A tyrosine at the start of a helix marks this site on phosphoribosyl-ATP pyrophosphatase from Pyrodictiaceae, beside a loop carrying arginine, proline and glycine. The binder is an antibody Fv.

Target: MSTTLGFLDHLYKVVLDRIKNPRPGSYTATIAKQGLPFAVKKVLEESGELGIELLVGSRQRVVEEAADLLYHLLVALALKGVDVKDVAKELVKRHESRTR

Starting binder: VH: EVQLVQSGAEVKKPGASVKVSCKASGYRFTKYYMHWVRQAPGQGLEWIGYIILDLGQITYARKFQGRVTMTADTSTSTVYMELSSLRSEDTAVYYCARASFHDPFVLEYWGQGTLVTVSS VL: DVQVTQSPSSLSASVGDRVTITCRSSQSLLDSSGIQVLSWYLHKPGKAPQLLIYEASNRASGVPDRFSGSGSGTDFTLTISSLQPEDFATYYCQQDLTDTITFGQGTKVEIK

Predicted starting complex, target first:
Amino acid sequence: MSTTLGFLDHLYKVVLDRIKNPRPGSYTATIAKQGLPFAVKKVLEESGELGIELLVGSRQRVVEEAADLLYHLLVALALKGVDVKDVAKELVKRHESRTR
Amino acid sequence: EVQLVQSGAEVKKPGASVKVSCKASGYRFTKYYMHWVRQAPGQGLEWIGYIILDLGQITYARKFQGRVTMTADTSTSTVYMELSSLRSEDTAVYYCARASFHDPFVLEYWGQGTLVTVSS
Amino acid sequence: DVQVTQSPSSLSASVGDRVTITCRSSQSLLDSSGIQVLSWYLHKPGKAPQLLIYEASNRASGVPDRFSGSGSGTDFTLTISSLQPEDFATYYCQQDLTDTITFGQGTKVEIK
């Protein structure tokens, strides 16, 4: 699997599939069953953990926490019905408005 | 290094309870599943249940429902399995095993096992 | 519940033999993502079980390449291409199609 940002679109689609076709006992399906407020709580928790690792953790720990945060963000976006591509389009729009 | 270190062997009488511990190290304890599996003498592997540590969700195999309780202590990175109303057929080696949330039922890391002997 | 049944229950073989163990499931083990949710374990007395194969055909880290898994749907196979002295053990298949695990009854591989 590619290690580029194109992988994030792929991962978002996997998350959508886990939500739409839940496998009992899966981590993503368990979060989705509890609903968007719980998914938002997980995003906040993981961002705090990443913040700690950025201040006092190793490079490897930072990578792990950043991946955890990103995954939970995709779950929350999927539950809200926000496509990760729309987030990417917003970033592209901001970059192009500042092109030098 | 991932390590799962279990409590020592136990000898119990029928009707008693046993509580086996599994102390984890070398990884982020709450980011994984913990399973329990046993093997009675001369028998195959038998799954008991799991806990999703980060979420607190627990599932028990139907056979053990009502007799097993799983708990965790995040401050000591330890998972516990308590089996009550013990019978001689509960004599077995009990294992904890870790799985990731990506492969939640693939048991890659195992504890050394705890022998529980139930005898009258 | 999804049940898995292994065949044979035991076998005797010599070092260097090709050994094949089958696992049959009561339901297809293909999940919604296209993954065959079948694993294989090796278990020696006095030791913890060891994961060999996951997702039907993926070799776990550190597992020698003489071990391979194949199959799909309801029929799965573990193959040991050239049996070594350290390979005599009991082998278990495991399904995880639901939020419960079942193991096969085991296949004991004995050295002649």
């Amino acid at each position: 699997m590619s290690t580029t940002l194109g992988f994030l679109d792929h991962l978002y689609k996997v998350v959508l599939d886990r939500i739409k076709n839940p496998r009992p006992g899966s981590y993503t399906a368990t979060i989705a069953k509890q609903g968007l407020p719980f998914a938002v709580k997980k995003v906040l928790e993981e961002s705090g953990e990443l913040g700690i690792e950025l201040l006092v953790g190793s490079r490897q720990r930072v990578v792990e926490e950043a991946a955890d945060l990103l995954y939970h963000l995709l779950v929350a976006l999927a539950l809200k019905g926000v496509d990760v591509k729309d987030v990417a389009k917003e970033l592209v729009k901001r970059h192009e408005s500042r092109t030098r | 290094e991932v390590q799962l270190v279990q409590s020592g062997a136990e000898v119990k009488k029928p009707g008693a309870s046993v509580k086996v511990s599994c102390k984890a190290s070398g990884y982020r304890f709450t980011k994984y599943y913990m399973h329990w599996v046993r093997q009675a003498p001369g028998q195959g592997l038998e799954w008991i249940g799991y806990i999703i540590l980060d979420l607190g969700q627990i599932t028990y195999a139907r056979k053990f429902q009502g007799r097993v309780t799983m708990t965790a202590d995040t401050s000591t990175s330890t998972v516990y399995m308590e089996l009550s109303s013990l019978r001689s057929e509960d004599t077995a080696v009990y294992y904890c095993a870790r799985a990731s949330f990506h492969d939640p039922f693939v048991l890659e890391y195992w504890g050394q096992g705890t022998l529980v002997t139930v005898s009258s | 519940d999804v049940q898995v049944t292994q065949s044979p229950s035991s076998l005797s073989a010599s070092v260097g033999d090709r050994v094949t163990i089958t696992c049959r499931s009561s339901q297809s083990l293909l999940d919604s993502s296209g993954i065959q949710v079948l694993s294989w374990y090796l278990h020696k007395p006095g030791k913890a079980p060891q994961l060999l194969i996951y997702e039907a055909s993926n070799r776990a880290s550190g597992v020698p390449d003489r071990f391979s898994g194949s199959g799909s749907g309801t029929d799965f196979t573990l193959t040991i291409s050239s049996l070594q002295p350290e390979d005599f053990a009991t082998y278990y298949c495991q399904q995880d199609l639901t939020d419960t695990i079942t193991f096969g009854q085991g296949t004991k591989v004995e050295i002649k």

All structures and outcomes here are computed, and none has been confirmed by experiment. Numbering runs sequentially along each chain. Binder residues are marked heavy-chain or light-chain, and the baseline is the best design so far.

Does histidine in place of heavy-chain Arg28, which pairs with target Glu65 and lies against target Arg61, push affinity up or down?

Prediction: Neither, it seems. Histidine still touches Arg61. Losing the salt bridge may be offset by ending the repulsion between two arginines.

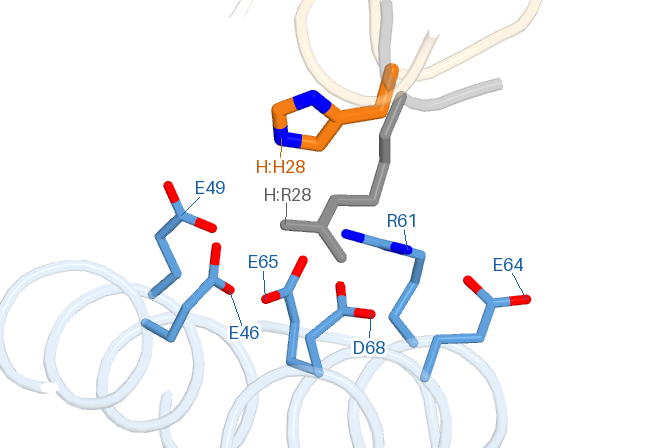
Histidine (orange) in place of heavy-chain Arg28 (gray), with target residues including Arg61 and Glu65 (blue). Each close-up shows one of several predicted models, with close polar atoms joined by dashes; some don't hold up in repeat predictions, and the text doesn't count them.

Light-chain Ser33 grazes target Asp17, and light-chain Asp99 rests on target Pro24. Would a mutant with aspartate and glutamate in their respective places outcompete the baseline?

Prediction: Plausibly not; they look evenly matched. Glutamate keeps the Pro24 contact, while the new aspartate brings a like charge near Asp17 at no evident net cost.

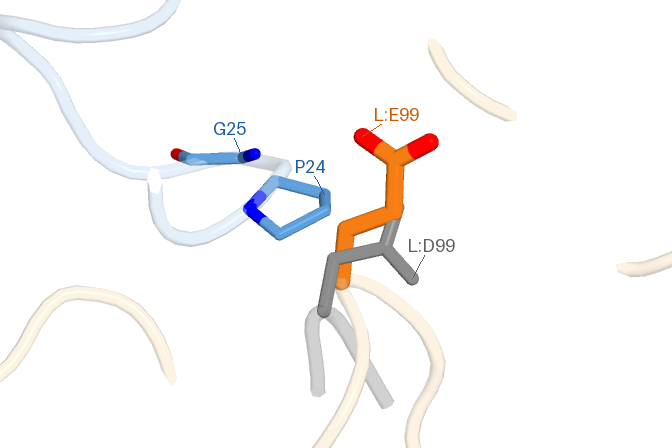
Glutamate in place of light-chain Asp99, with target Pro24 and Gly25.

Is tyrosine in place of light-chain Ile35, which has no consistent target contact, an improvement?

Prediction: No, roughly equal. The larger ring finds no lasting partner either.

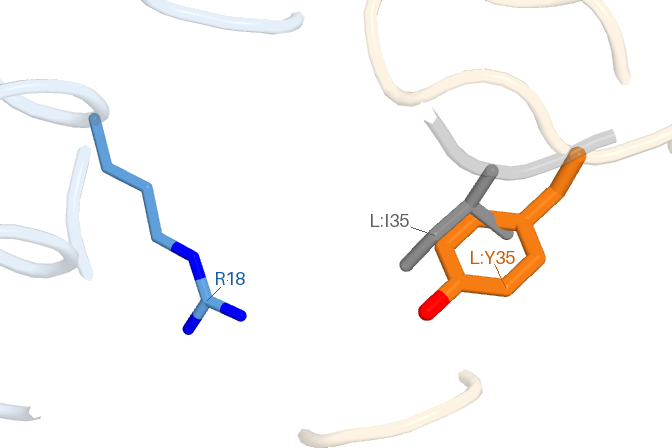
Tyrosine in place of light-chain Ile35, with target Arg18.

Heavy-chain Asp54 touches and hydrogen-bonds to target Tyr27 and forms a salt bridge with target Lys42. What does leucine in its place do to binding?

Prediction: Binding weakens, and the mutant cannot be placed reliably. Leucine can make neither polar interaction, which probably explains the loss.

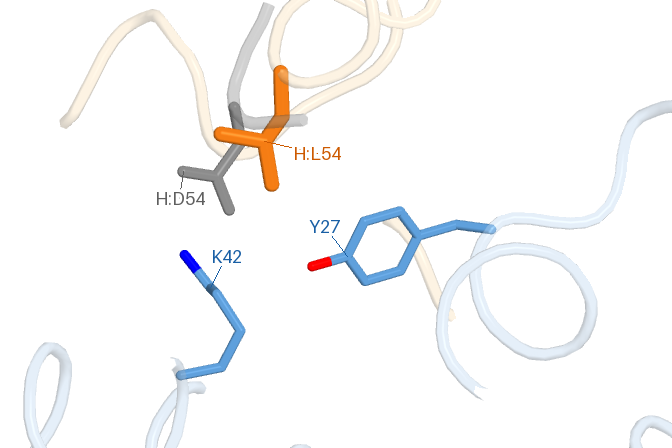
Leucine in place of heavy-chain Asp54, with target Tyr27 and Lys42.

Do alanine in place of light-chain Ser33, near target Asp17, and glycine in place of light-chain Asp99, on target Pro24, damage the interface?

Prediction: No, binding likely benefits, and both edits enter the baseline. Alanine sits against Asp17 with a backbone hydrogen bond, while glycine only skims target Arg23 and Pro24. Light-chain Ser32 gains contacts with target Asp17 and Asn21. Smaller residues may let these loops settle closer, though neither edit can be credited alone.

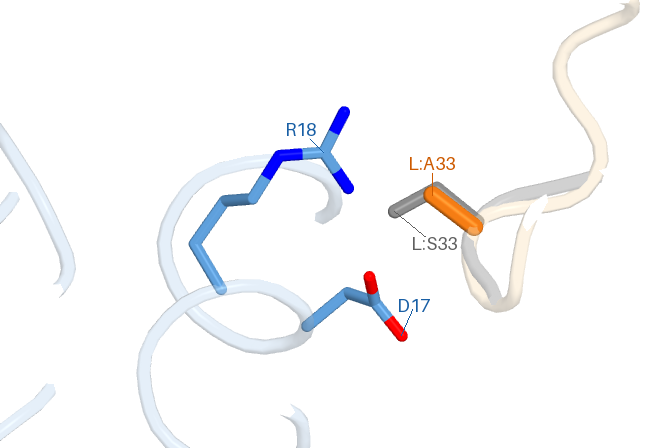
Alanine in place of light-chain Ser33, with target Asp17 and Arg18, the old binder overlaid on the new pose.

Light-chain Leu30 has no stable target contact, and light-chain Leu97 brushes target Arg23. Do valine and tyrosine in their respective places raise or lower affinity?

Prediction: Apparently neither. Valine stays unengaged. Tyrosine makes a backbone hydrogen bond to Arg23, which may owe little to its ring.

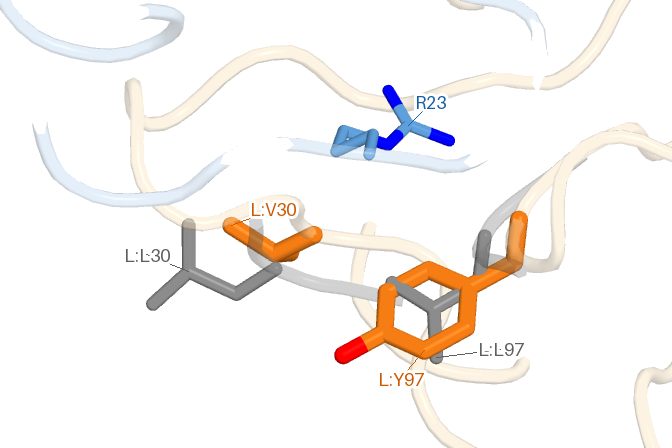
Tyrosine in place of light-chain Leu97 and valine in place of light-chain Leu30, with target Arg23.

Would isoleucine in place of light-chain Gly99, which scarcely meets target Arg23 and Pro24, beat the baseline?

Prediction: No, plausibly it would lose. Isoleucine lies against Pro24, but heavy-chain Tyr33 loses its packing with target Gly25. Despite new polar contacts elsewhere, glycine's small size or flexibility seems to suit this spot better.

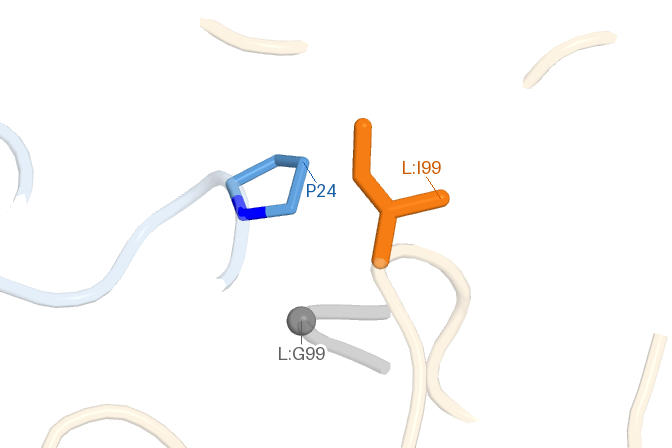
Isoleucine in place of light-chain Gly99, with target Pro24, the old binder overlaid on the new pose.

Heavy-chain Leu55 rests on target Tyr27 and Thr30, and light-chain Ala33 on target Asp17. Are isoleucine and serine in their respective places an improvement?

Prediction: No, a step backward. Serine keeps alanine's contacts, while isoleucine retains Thr30 but loses Tyr27. Branching nearer the backbone may shorten its reach, although either edit could be responsible.

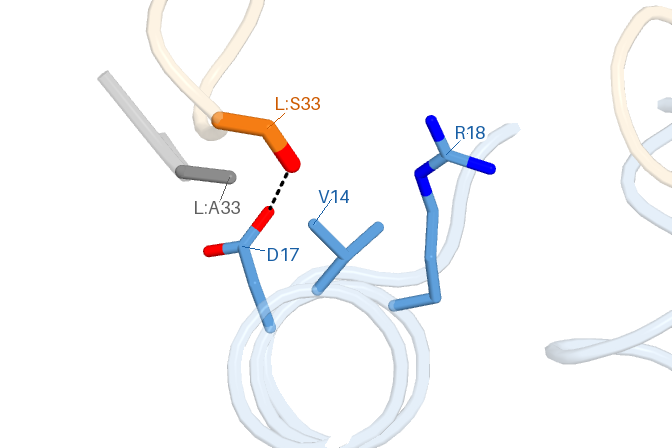
Serine in place of light-chain Ala33, with target Val14, Asp17 and Arg18.

Heavy-chain Ile52 grazes target Gly25 and Tyr27, and heavy-chain His102 grazes target Leu11 and Tyr71. What follows from phenylalanine and leucine in their respective places?

Prediction: Binding is about unchanged. Phenylalanine settles on Tyr27 and leucine on Tyr71, while salt bridges shift elsewhere and heavy-chain Tyr33 loses its packing with Gly25. Gains and losses may cancel.

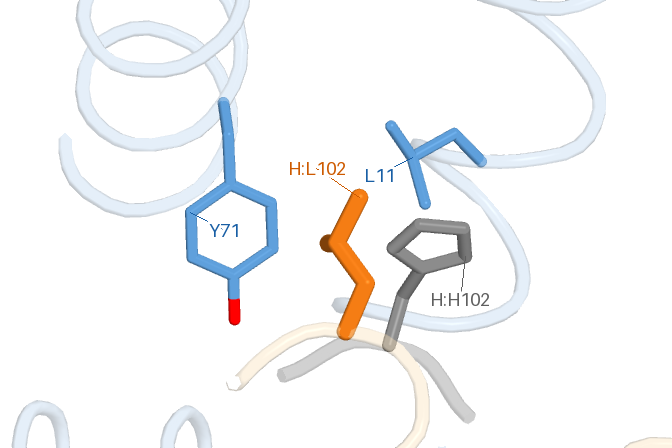
Leucine in place of heavy-chain His102, with target Leu11 and Tyr71.

Heavy-chain Pro104 just reaches target Gly25, while light-chain Asp96 holds target Arg23 through a salt bridge and a backbone hydrogen bond. Do leucine and glycine in their respective places harm the interface?

Prediction: Yes, binding likely suffers greatly, and no dependable pose emerges. Glycine removes a charge partner for Arg23, and losing proline may loosen the heavy-chain loop.

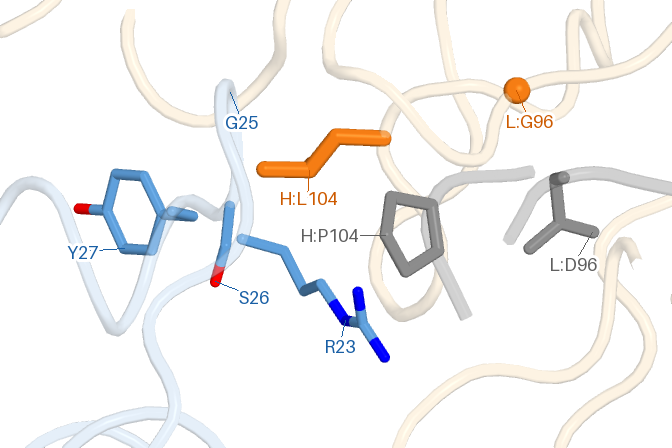
Leucine in place of heavy-chain Pro104 and glycine in place of light-chain Asp96, with target Arg23 and Gly25.

Heavy-chain Asp54 engages target Tyr27 and Lys42, and light-chain Ser32 engages target Asp17 and Asn21. Which way do phenylalanine and leucine in their respective places move affinity?

Prediction: Sharply down, leaving the pose uncertain. Both edits put hydrophobic groups where hydrogen bonds stood, probably leaving the target's polar groups unsatisfied.

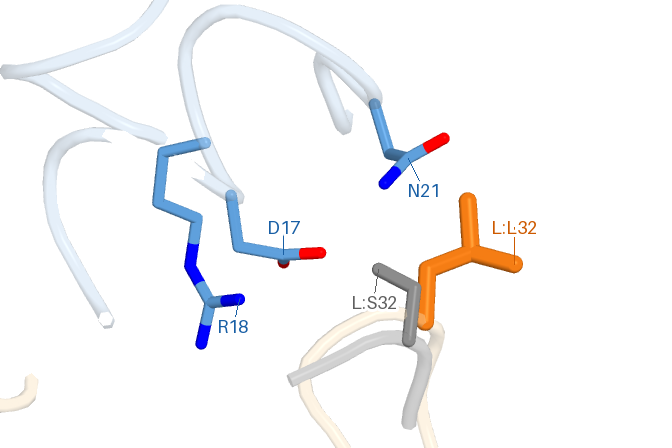
Leucine in place of light-chain Ser32, with target Asp17 and Asn21, the mutant overlaid on the earlier pose.

Would arginine in place of heavy-chain Phe105, which covers target Gly25, outcompete the baseline?

Prediction: No, it would probably lose. The Gly25 contact disappears, and the new positive charge lies near target Arg23, suggesting repulsion.

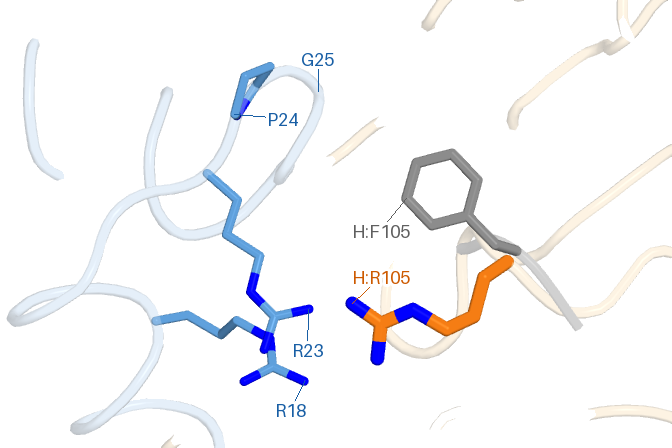
Arginine in place of heavy-chain Phe105, with target Arg23 and Gly25.

Heavy-chain Ile52 lightly touches target Gly25 and Tyr27, and light-chain Ala33 meets target Asp17. Do phenylalanine and serine in their respective places improve on the baseline?

Prediction: No, a large step backward. With no trustworthy pose, contacts cannot explain the drop or apportion it between the edits.

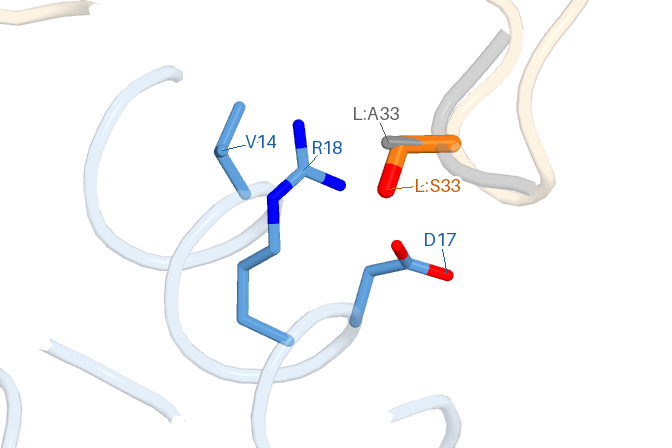
Serine in place of light-chain Ala33, with target Asp17 and Arg18, the mutant overlaid on the earlier pose.

Heavy-chain Ser100 has no regular target partner, and heavy-chain His102 skims target Leu11 and Tyr71. What consequence do asparagine and leucine in their respective places have?

Prediction: Binding strengthens, and this mutant becomes the baseline. Leucine nestles against Tyr71, a plausible hydrophobic match, and heavy-chain Lys31 gains a salt bridge to target Asp68. Asparagine makes no lasting contact but may help shape the loop, so the gain belongs to the pair.

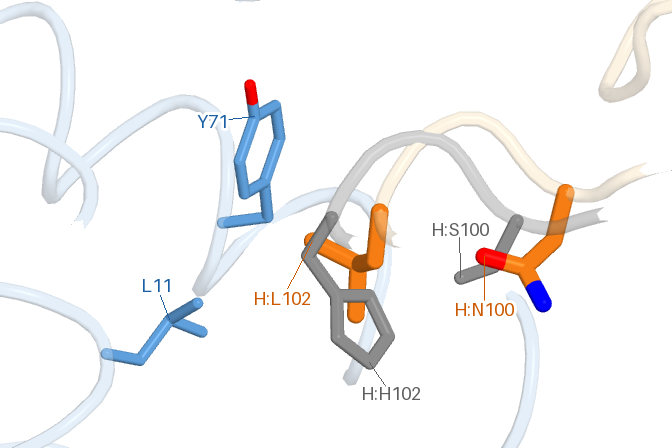
Leucine in place of heavy-chain His102 and asparagine in place of heavy-chain Ser100, with target Leu11 and Tyr71.

Does aspartate in place of heavy-chain Ile52, which now rests against target Tyr27, damage the interface?

Prediction: No, binding likely benefits, and the edit is kept. Aspartate hardly touches Tyr27, but heavy-chain Gln57 now meets target Gly25 and hydrogen-bonds to target Thr30. A smaller, polar residue may let this loop seat better.

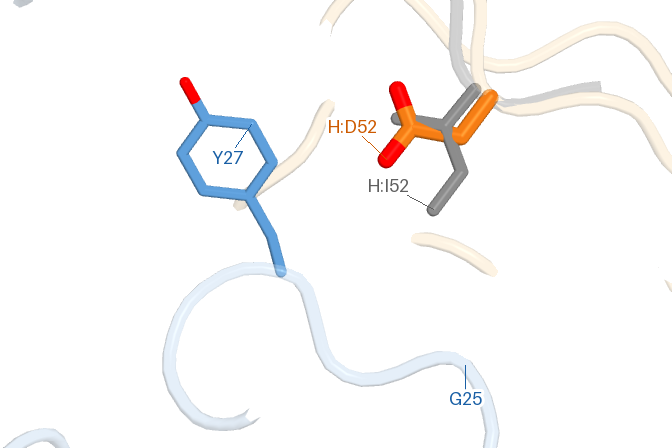
Aspartate in place of heavy-chain Ile52, with target Gly25 and Tyr27.

Heavy-chain Asp52 brushes target Tyr27, and light-chain Ala33 contacts target Asp17. Do phenylalanine and serine in their respective places push affinity up or down?

Prediction: Far down. Phenylalanine lies on Tyr27, while heavy-chain Tyr33 loses its packing and hydrogen bond there, suggesting crowding. Serine adds a hydrogen bond to target Arg18, but its share in the outcome is unresolved.

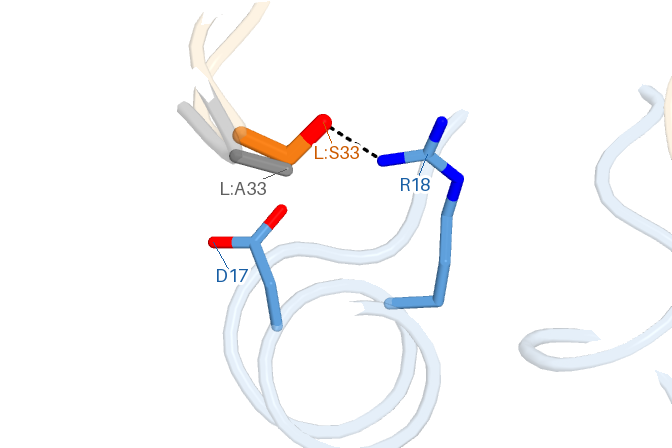
Serine in place of light-chain Ala33, with target Asp17 and Arg18.

Heavy-chain Phe101 spans target Tyr27 and Tyr71, and heavy-chain Phe105 covers target Gly25. Would a mutant with proline and valine in their respective places outcompete the baseline?

Prediction: No, plausibly it would lose heavily. Proline keeps only Tyr27, and valine has no consistent contact. The smaller side chains probably cannot cover what the two rings do.

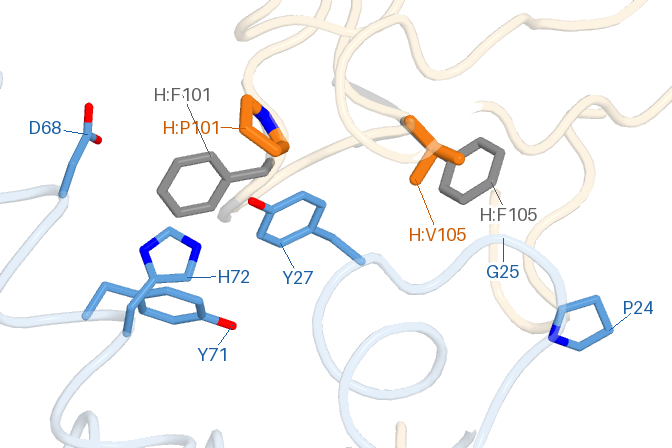
Proline in place of heavy-chain Phe101 and valine in place of heavy-chain Phe105, with target Gly25, Tyr27 and Tyr71.

The best design overall carries heavy-chain Asp52, Asn100 and Leu102 with light-chain Ala33 and Gly99. It is predicted to bind far better than the start, with a confidently modelled interface.

Final binder: VH: EVQLVQSGAEVKKPGASVKVSCKASGYRFTKYYMHWVRQAPGQGLEWIGYIDLDLGQITYARKFQGRVTMTADTSTSTVYMELSSLRSEDTAVYYCARANFLDPFVLEYWGQGTLVTVSS VL: DVQVTQSPSSLSASVGDRVTITCRSSQSLLDSAGIQVLSWYLHKPGKAPQLLIYEASNRASGVPDRFSGSGSGTDFTLTISSLQPEDFATYYCQQDLTGTITFGQGTKVEIK

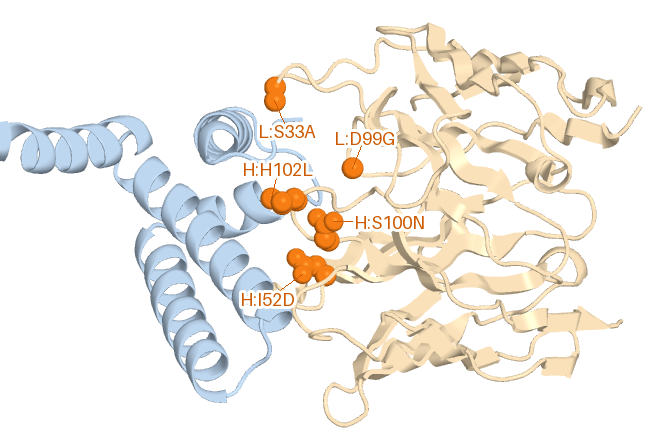
The final complex, with the target pale blue, the binder pale orange and side chains that differ from the start as orange spheres.

The predictions favor surrounding target Tyr27 with both polar and hydrophobic partners. Heavy-chain Tyr33 hydrogen-bonds to its backbone, heavy-chain Asp54 engages both it and target Lys42, and heavy-chain Leu55 and Phe101 supply packing. Heavy-chain Leu102 and Phe105 extend the hydrophobic cover to target Tyr71 and Gly25.

Around this core, the models favor complementary charges: heavy-chain Arg28 and Lys31 face the target's acidic patch, and light-chain Asp31 faces target Arg18 and Arg23. Small residues appear to suit the close approaches, as with heavy-chain Asp52 and light-chain Ser32, Ala33 and Gly99.

The predictions argue against a hydrophobic replacement for heavy-chain Asp54, a positive charge in place of heavy-chain Phe105, and bulk in place of light-chain Gly99. From paired edits only, they also disfavor shrinking heavy-chain Phe101 and Phe105 together, losing heavy-chain Pro104 along with light-chain Asp96, and combining heavy-chain Phe52 with light-chain Ser33.